# Tuning a nanobody against a RidA family protein

The starting design is a 122-residue nanobody that sits against the helices and neighboring loops of a RidA family protein from Acetobacteraceae. All structures and binding effects here are computed, and none has been measured.

Target sequence: MMPRALCPSGLSVPVGPYSHAVLAGGLIHVSGLLSLDGDGRLVGAGDAVAQARHIFGLLERILAGSGSDLRHVVKLTFFLTDLRDRFALNQVRSEIFDEWRPASTLVQVAGLIGDGTLMEIEAIATLAESPVS

Starting nanobody: QVQLQESGGGLVQAGGSLRLSCAAAGRTRRIKSVGWFRQAPGKEREFVGTMLRILDVIYYADSVKGRFIISRDNAKNTVYLQMNSLKPEDTAVYYCAAANHFGLKIEDYEYWGQGTQVTVSS

Predicted structure:
Amino acid sequence: MMPRALCPSGLSVPVGPYSHAVLAGGLIHVSGLLSLDGDGRLVGAGDAVAQARHIFGLLERILAGSGSDLRHVVKLTFFLTDLRDRFALNQVRSEIFDEWRPASTLVQVAGLIGDGTLMEIEAIATLAESPVS
Amino acid sequence: QVQLQESGGGLVQAGGSLRLSCAAAGRTRRIKSVGWFRQAPGKEREFVGTMLRILDVIYYADSVKGRFIISRDNAKNTVYLQMNSLKPEDTAVYYCAAANHFGLKIEDYEYWGQGTQVTVSS
């Protein structure tokens, strides 16, 4: 079966030649997310906690619109411009992933797209299996 | 253990507004979702809207979208349901519910309040 691009409702159109998420082989591959609003403006300038929360809100919307949720995230990759922001990031992700914790990669990078973006987060998730309703 | 208490229900004429409150007490730090559900006489309990805590993502049922607004006051551990442009079909017992998951379905909710009656007269 060919990979399928996912177009979750409530998100702005991608600003480049990519999909927000792709379903292949039972896995949802989510593009790197930045703390930007629907108009491409930075959310949480100078505030790593606010940026992390906004990004995880975007991730949740993509997964919900793709038949999944944050409980089904199996891998997170974090790209930070300053590793000191890992403490703020870890605060937020421990609140979100307090029972089940995805596999994780965290690295420093030389830069990210967009003035003032402190982190980029990409994810891989499985599809959610709903109880019989 | 989490206890939920709804308030703010009552009788209102069609077109009117009410604000419901849901106060949470107990071990609330693990609560990830606070939702509103309603049950009209003789009908199954149905989804109204939910707020995903920490993320501030809010979902609404199509039947209330644009008329109902969920908000919160974290200092009071309270979530609100502002109900505007009320219709007779909004008549129901309204329940606040909470979950330790980011839940969108009734089955995800572990803690429930006692309910508050909303009656919309024509």

Numbering runs sequentially along each chain, with no antibody scheme. CDR2 covers the helices: Leu55 rests against the target's Phe56, Gly57, Glu60 and Ile96, flanked by the binder's Leu52, Ile54, Val57 and Tyr59. In CDR1, Arg30 and Lys32 form salt bridges with the target's Asp98. In CDR3, His101 meets the target's Arg71, while Phe102 lies against its Leu70 and Ile96.

Each trial applies its swaps to the incumbent, the best design so far.

## Trial 1: R30Y and I54L

With R30Y and I54L, predicted affinity falls. The binder's Arg30 pairs with the target's Asp98, and its Ile54 fits against the target's Arg53 and Glu95. The variant cannot be placed reliably, so the cause could be lost charge, altered branching or both.

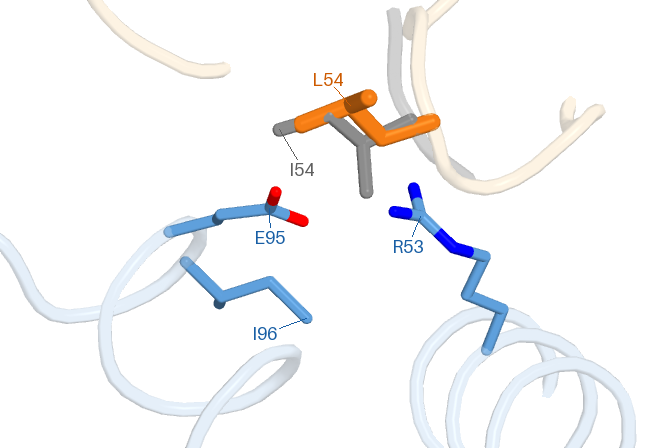
I54L near the target's Arg53, Glu95 and Ile96, with the old side chain gray, the new one orange and target residues blue. Each close-up shows one of several predicted models, with close polar atoms joined by dashes; the text counts only contacts that most of the models share.

## Trial 2: R30I

R30I alone also has a negative predicted effect. No dependable pose emerges, but isoleucine cannot form a salt bridge with the target's Asp98, suggesting that positive charge is useful at this CDR1 position.

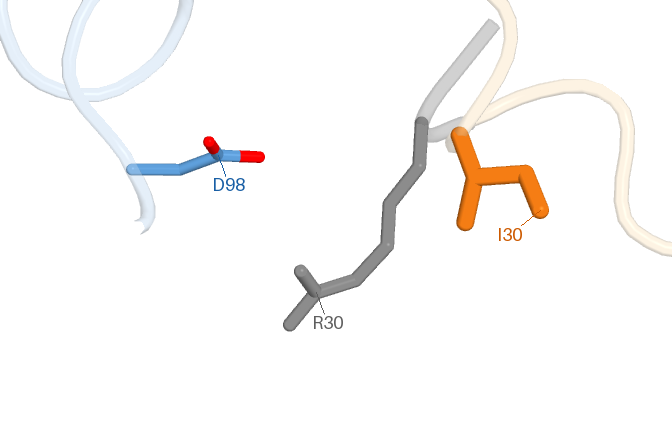
R30I beside the target's Asp98.

## Trial 3: I54R and L104E

Predicted binding is sharply reduced by I54R and L104E. The first puts a positive charge where isoleucine meets the target's Arg53. The second makes an acid of a CDR3 leucine that grazes the target's Ala64, near Glu60. Either might cause repulsion, though the variant's pose is too uncertain to tell.

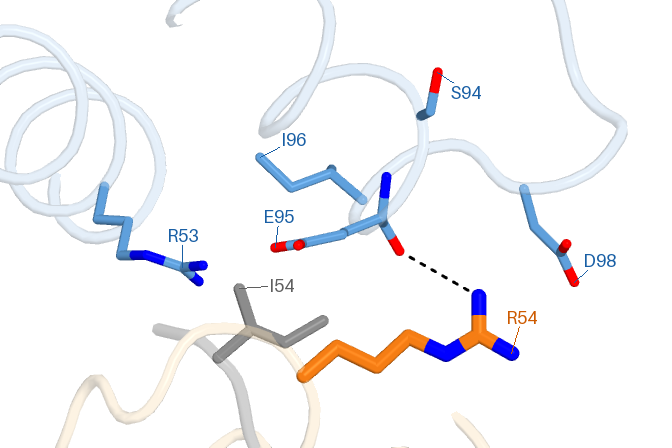
I54R with the target's Arg53, Glu95 and Ile96.

## Trial 4: Y59F

Y59F is expected to be a much weaker binder. The binder's Tyr59 both leans on the target's Glu60 and hydrogen-bonds to it. Phenylalanine keeps the ring but lacks the hydroxyl, and the complex no longer models convincingly. That hydrogen bond is probably an anchor.

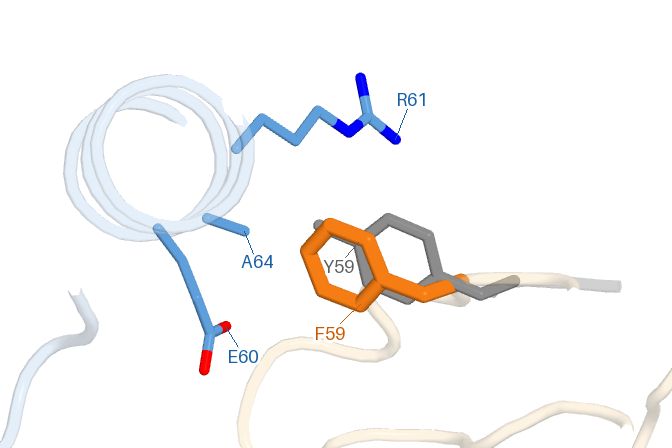
Y59F with the target's Glu60, Arg61 and Ala64.

## Trial 5: H101Y and E110A

Predicted affinity rises with H101Y and E110A, making this the new incumbent. Like the histidine before it, the binder's Tyr101 lies against the target's Arg71, and its larger ring may suit the flat, charged end of arginine better. Position 110 has no lasting contact either way. Neither swap can be credited separately.

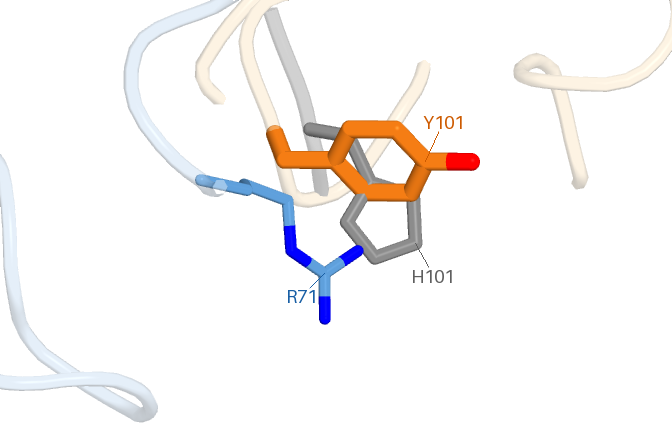
H101Y against the target's Arg71.

## Trial 6: Y59K and L104F

The predicted effect of Y59K and L104F is strongly negative. Lysine could in principle pair with the target's Glu60, but it gives up tyrosine's ring and hydroxyl. Phenylalanine adds bulk where leucine only brushes the target's Glu60 and Ala64. Without a trustworthy pose, their shares remain unclear.

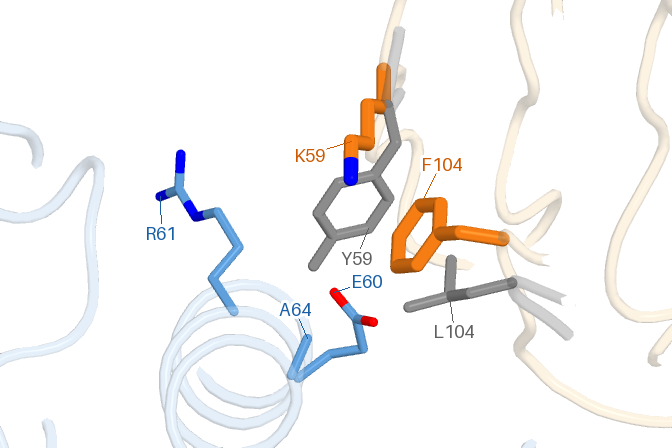
Y59K and L104F around the target's Glu60, Arg61 and Ala64.

## Trial 7: L104R

L104R improves predicted binding and is carried forward. Where leucine hardly reaches the target, arginine forms a salt bridge with its Glu60, lies against Ala64 and hydrogen-bonds to the backbone of Ser68. A long side chain with a polar tip seems to make better use of this edge.

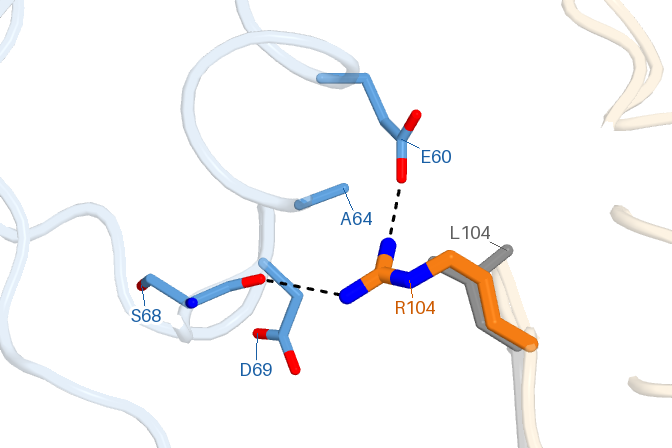
L104R with the target's Glu60, Ala64, Ser68 and Asp69.

## Trial 8: D56N and G103T

Adding D56N and G103T gives higher predicted affinity and a new incumbent. The binder's position 56 has no stable contact before or after, and Thr103 merely skims the target's Arg71. Meanwhile, the binder's Arg104 loses the interactions it had just gained. The contacts do not explain this result, though shedding a negative charge or stiffening CDR3 might contribute.

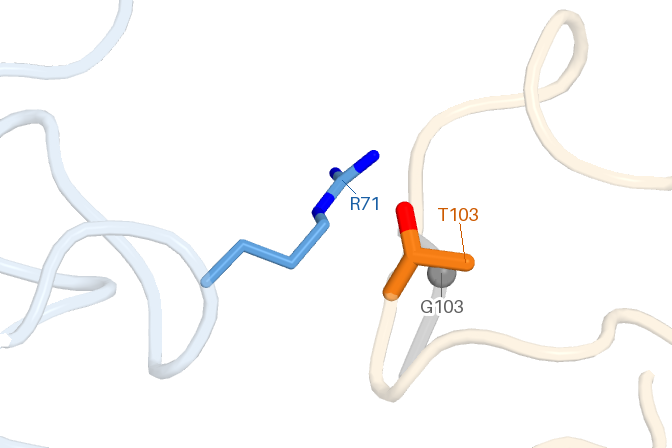
G103T near the target's Arg71.

## Trial 9: L52I, Y59T and F102L

Predicted affinity is lower with L52I, Y59T and F102L. The binder's Ile52 still meets the target's Glu60, and Leu102 still meets Leu70 and Ile96, but Thr59 no longer holds Glu60. Other contacts shift, and the binder's Arg104 regains its salt bridge. Given trial 4, the missing tyrosine is the likeliest cause.

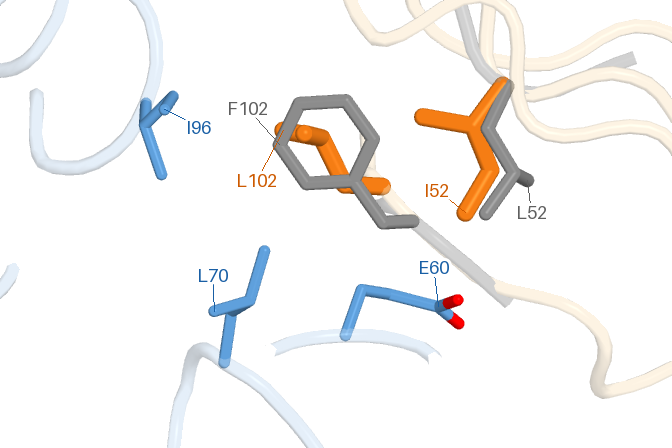
F102L and L52I with the target's Glu60, Leu70 and Ile96.

## Trial 10: L55E and Y101H

Together, L55E and Y101H make predicted affinity fall steeply. The binder's Glu55 leaves leucine's largely hydrophobic site and hydrogen-bonds to the target's His54, while the binder's Ile54 shifts toward the vacated Phe56, Gly57 and Ile96. His101 keeps the contact with the target's Arg71. The site appears to reject a charge, although the smaller ring at 101 may also matter.

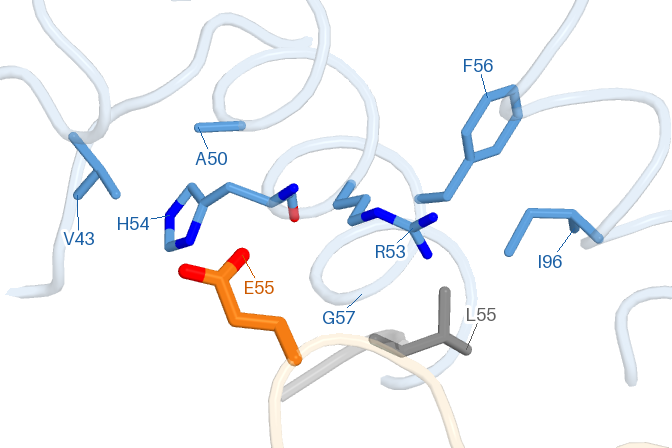
L55E with the target's His54, Phe56, Gly57 and Ile96.

## Trial 11: R30K

R30K leaves predicted binding essentially unchanged, and the incumbent stays. By now the binder's Arg30 makes only glancing contact with the target's Asp98, and lysine does the same. Unlike isoleucine, it preserves the positive charge, which may be all this position needs.

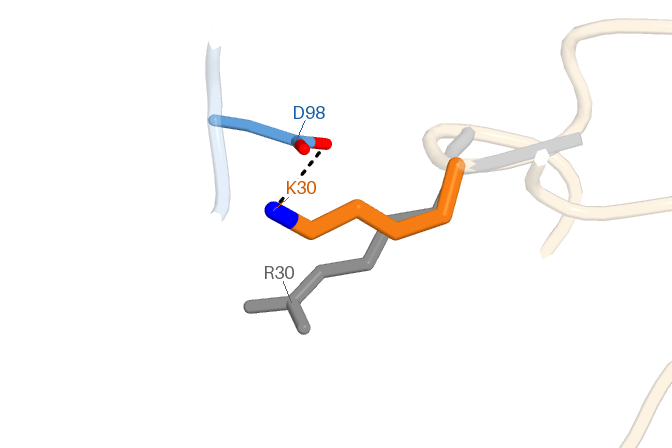
R30K beside the target's Asp98.

## Trial 12: R104L

Reverting with R104L has a negative predicted effect. In the incumbent, arginine only brushes the target's Ala64, and leucine makes no consistent contact. So small a difference explains little, but the direction agrees with trial 7.

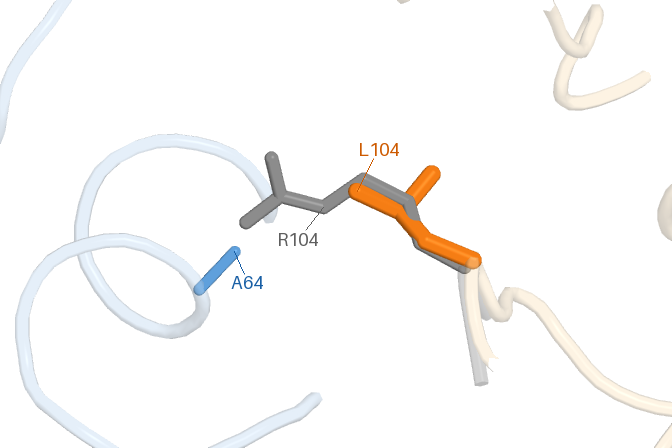
R104L near the target's Ala64.

## Trial 13: R30K, N100R and R104Q

The variant with R30K, N100R and R104Q is expected to be a stronger binder and becomes the incumbent. Asn100 in CDR3 had no steady partner, whereas Arg100 forms a salt bridge with the target's Glu99. Lys30 and Gln104 keep light contacts with the target's Asp98 and Ala64, respectively. The new bridge is a plausible explanation, but it is not tested alone.

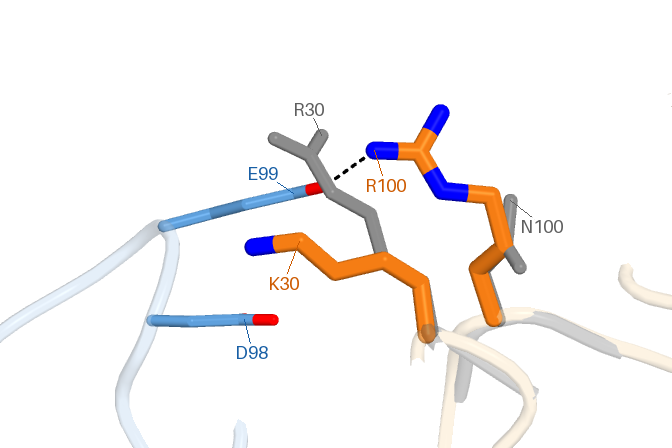
R30K and N100R with the target's Asp98 and Glu99.

## Trial 14: L52N, R100N and D108E

Predicted affinity is far lower after L52N, R100N and D108E. The binder's Asn100 gives up the bridge to the target's Glu99, and Asn52 scarcely reaches Glu60, where leucine sat snugly. Glu108 preserves the salt bridge that the incumbent's Asp108 makes with the target's Arg71, so suspicion falls on the other two swaps.

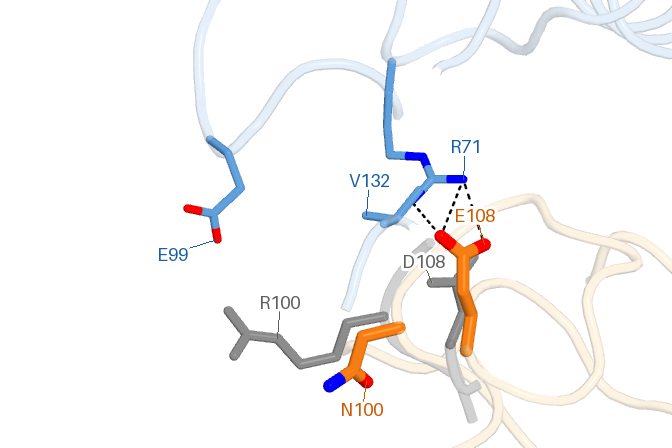
D108E and R100N with the target's Arg71 and Glu99.

## Trial 15: V57N and Q104I

V57N and Q104I reduce predicted binding. The binder's Val57 rests on the target's Gly57 and Arg61, while asparagine hydrogen-bonds to Glu60, Arg61 and the Gly57 backbone. However, the binder's Leu55 loses the target's Phe56, its Lys32 loses Ile96, and Ile104 drops the light touch on Ala64. The added hydrogen bonds may not repay the disturbed packing.

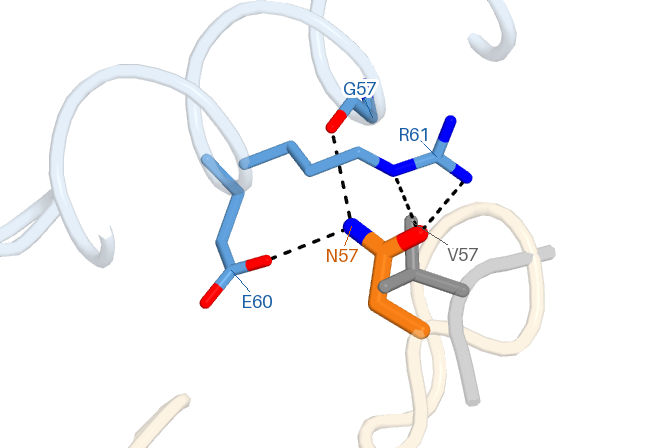
V57N with the target's Gly57, Glu60 and Arg61.

## Trial 16: L55E, Y59V and Y101L

Combining L55E, Y59V and Y101L has a large negative predicted effect. The binder gives up its central leucine, the hydroxyl that holds the target's Glu60 and the ring against Arg71. No credible pose results, and the three losses cannot be separated.

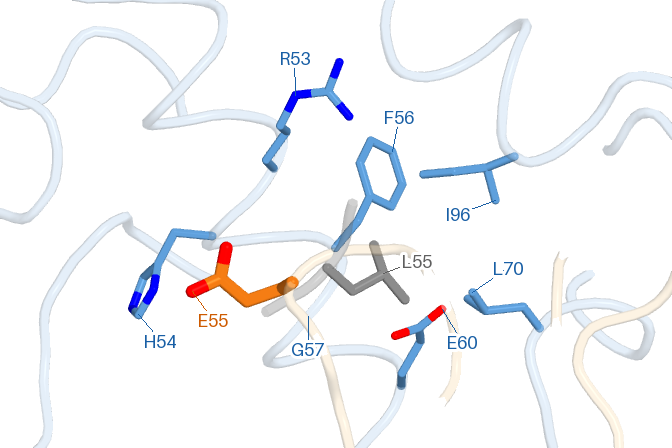
L55E with the target's Phe56, Gly57, Glu60 and Ile96.

## What this target wants

The best design comes from trial 13 and carries R30K, D56N, N100R, H101Y, G103T, L104Q and E110A. Its predicted affinity is far higher than the starting design's, with moderate confidence in the modelled interface.

Final nanobody: QVQLQESGGGLVQAGGSLRLSCAAAGRTRKIKSVGWFRQAPGKEREFVGTMLRILNVIYYADSVKGRFIISRDNAKNTVYLQMNSLKPEDTAVYYCAAARYFTQKIEDYAYWGQGTQVTVSS

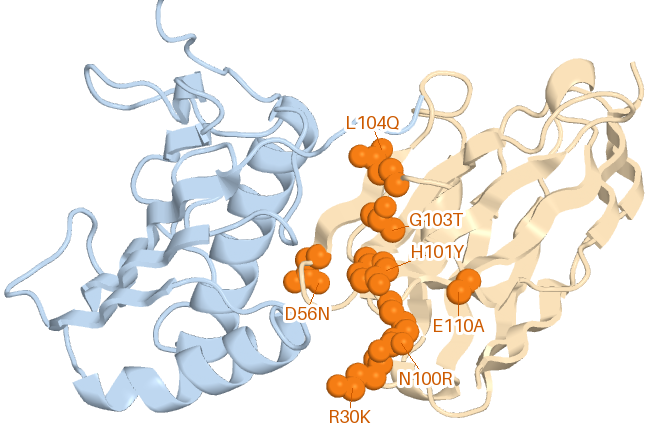
The final complex, with the target pale blue, the binder pale orange and side chains that differ from the start as orange spheres.

The predictions favor keeping the hydrophobic CDR2 core of Leu52, Ile54, Leu55 and Val57 against the target's helices, with Tyr59 hydrogen-bonded to the target's Glu60. In CDR3, the best design places the rings of Tyr101 against the target's Arg71 and Phe102 against its Leu70 and Ile96.

Around that core, the predictions favor complementary charges: positive side chains at binder positions 30, 32 and 100 facing the target's Asp98 and Glu99, and an acid at 108 facing Arg71. Position 104 appears to prefer arginine or glutamine to a hydrophobic residue.

They argue against replacing Tyr59, removing the charge at 30, or putting charged or polar side chains into the CDR2 core, although that last lesson rests on combined swaps.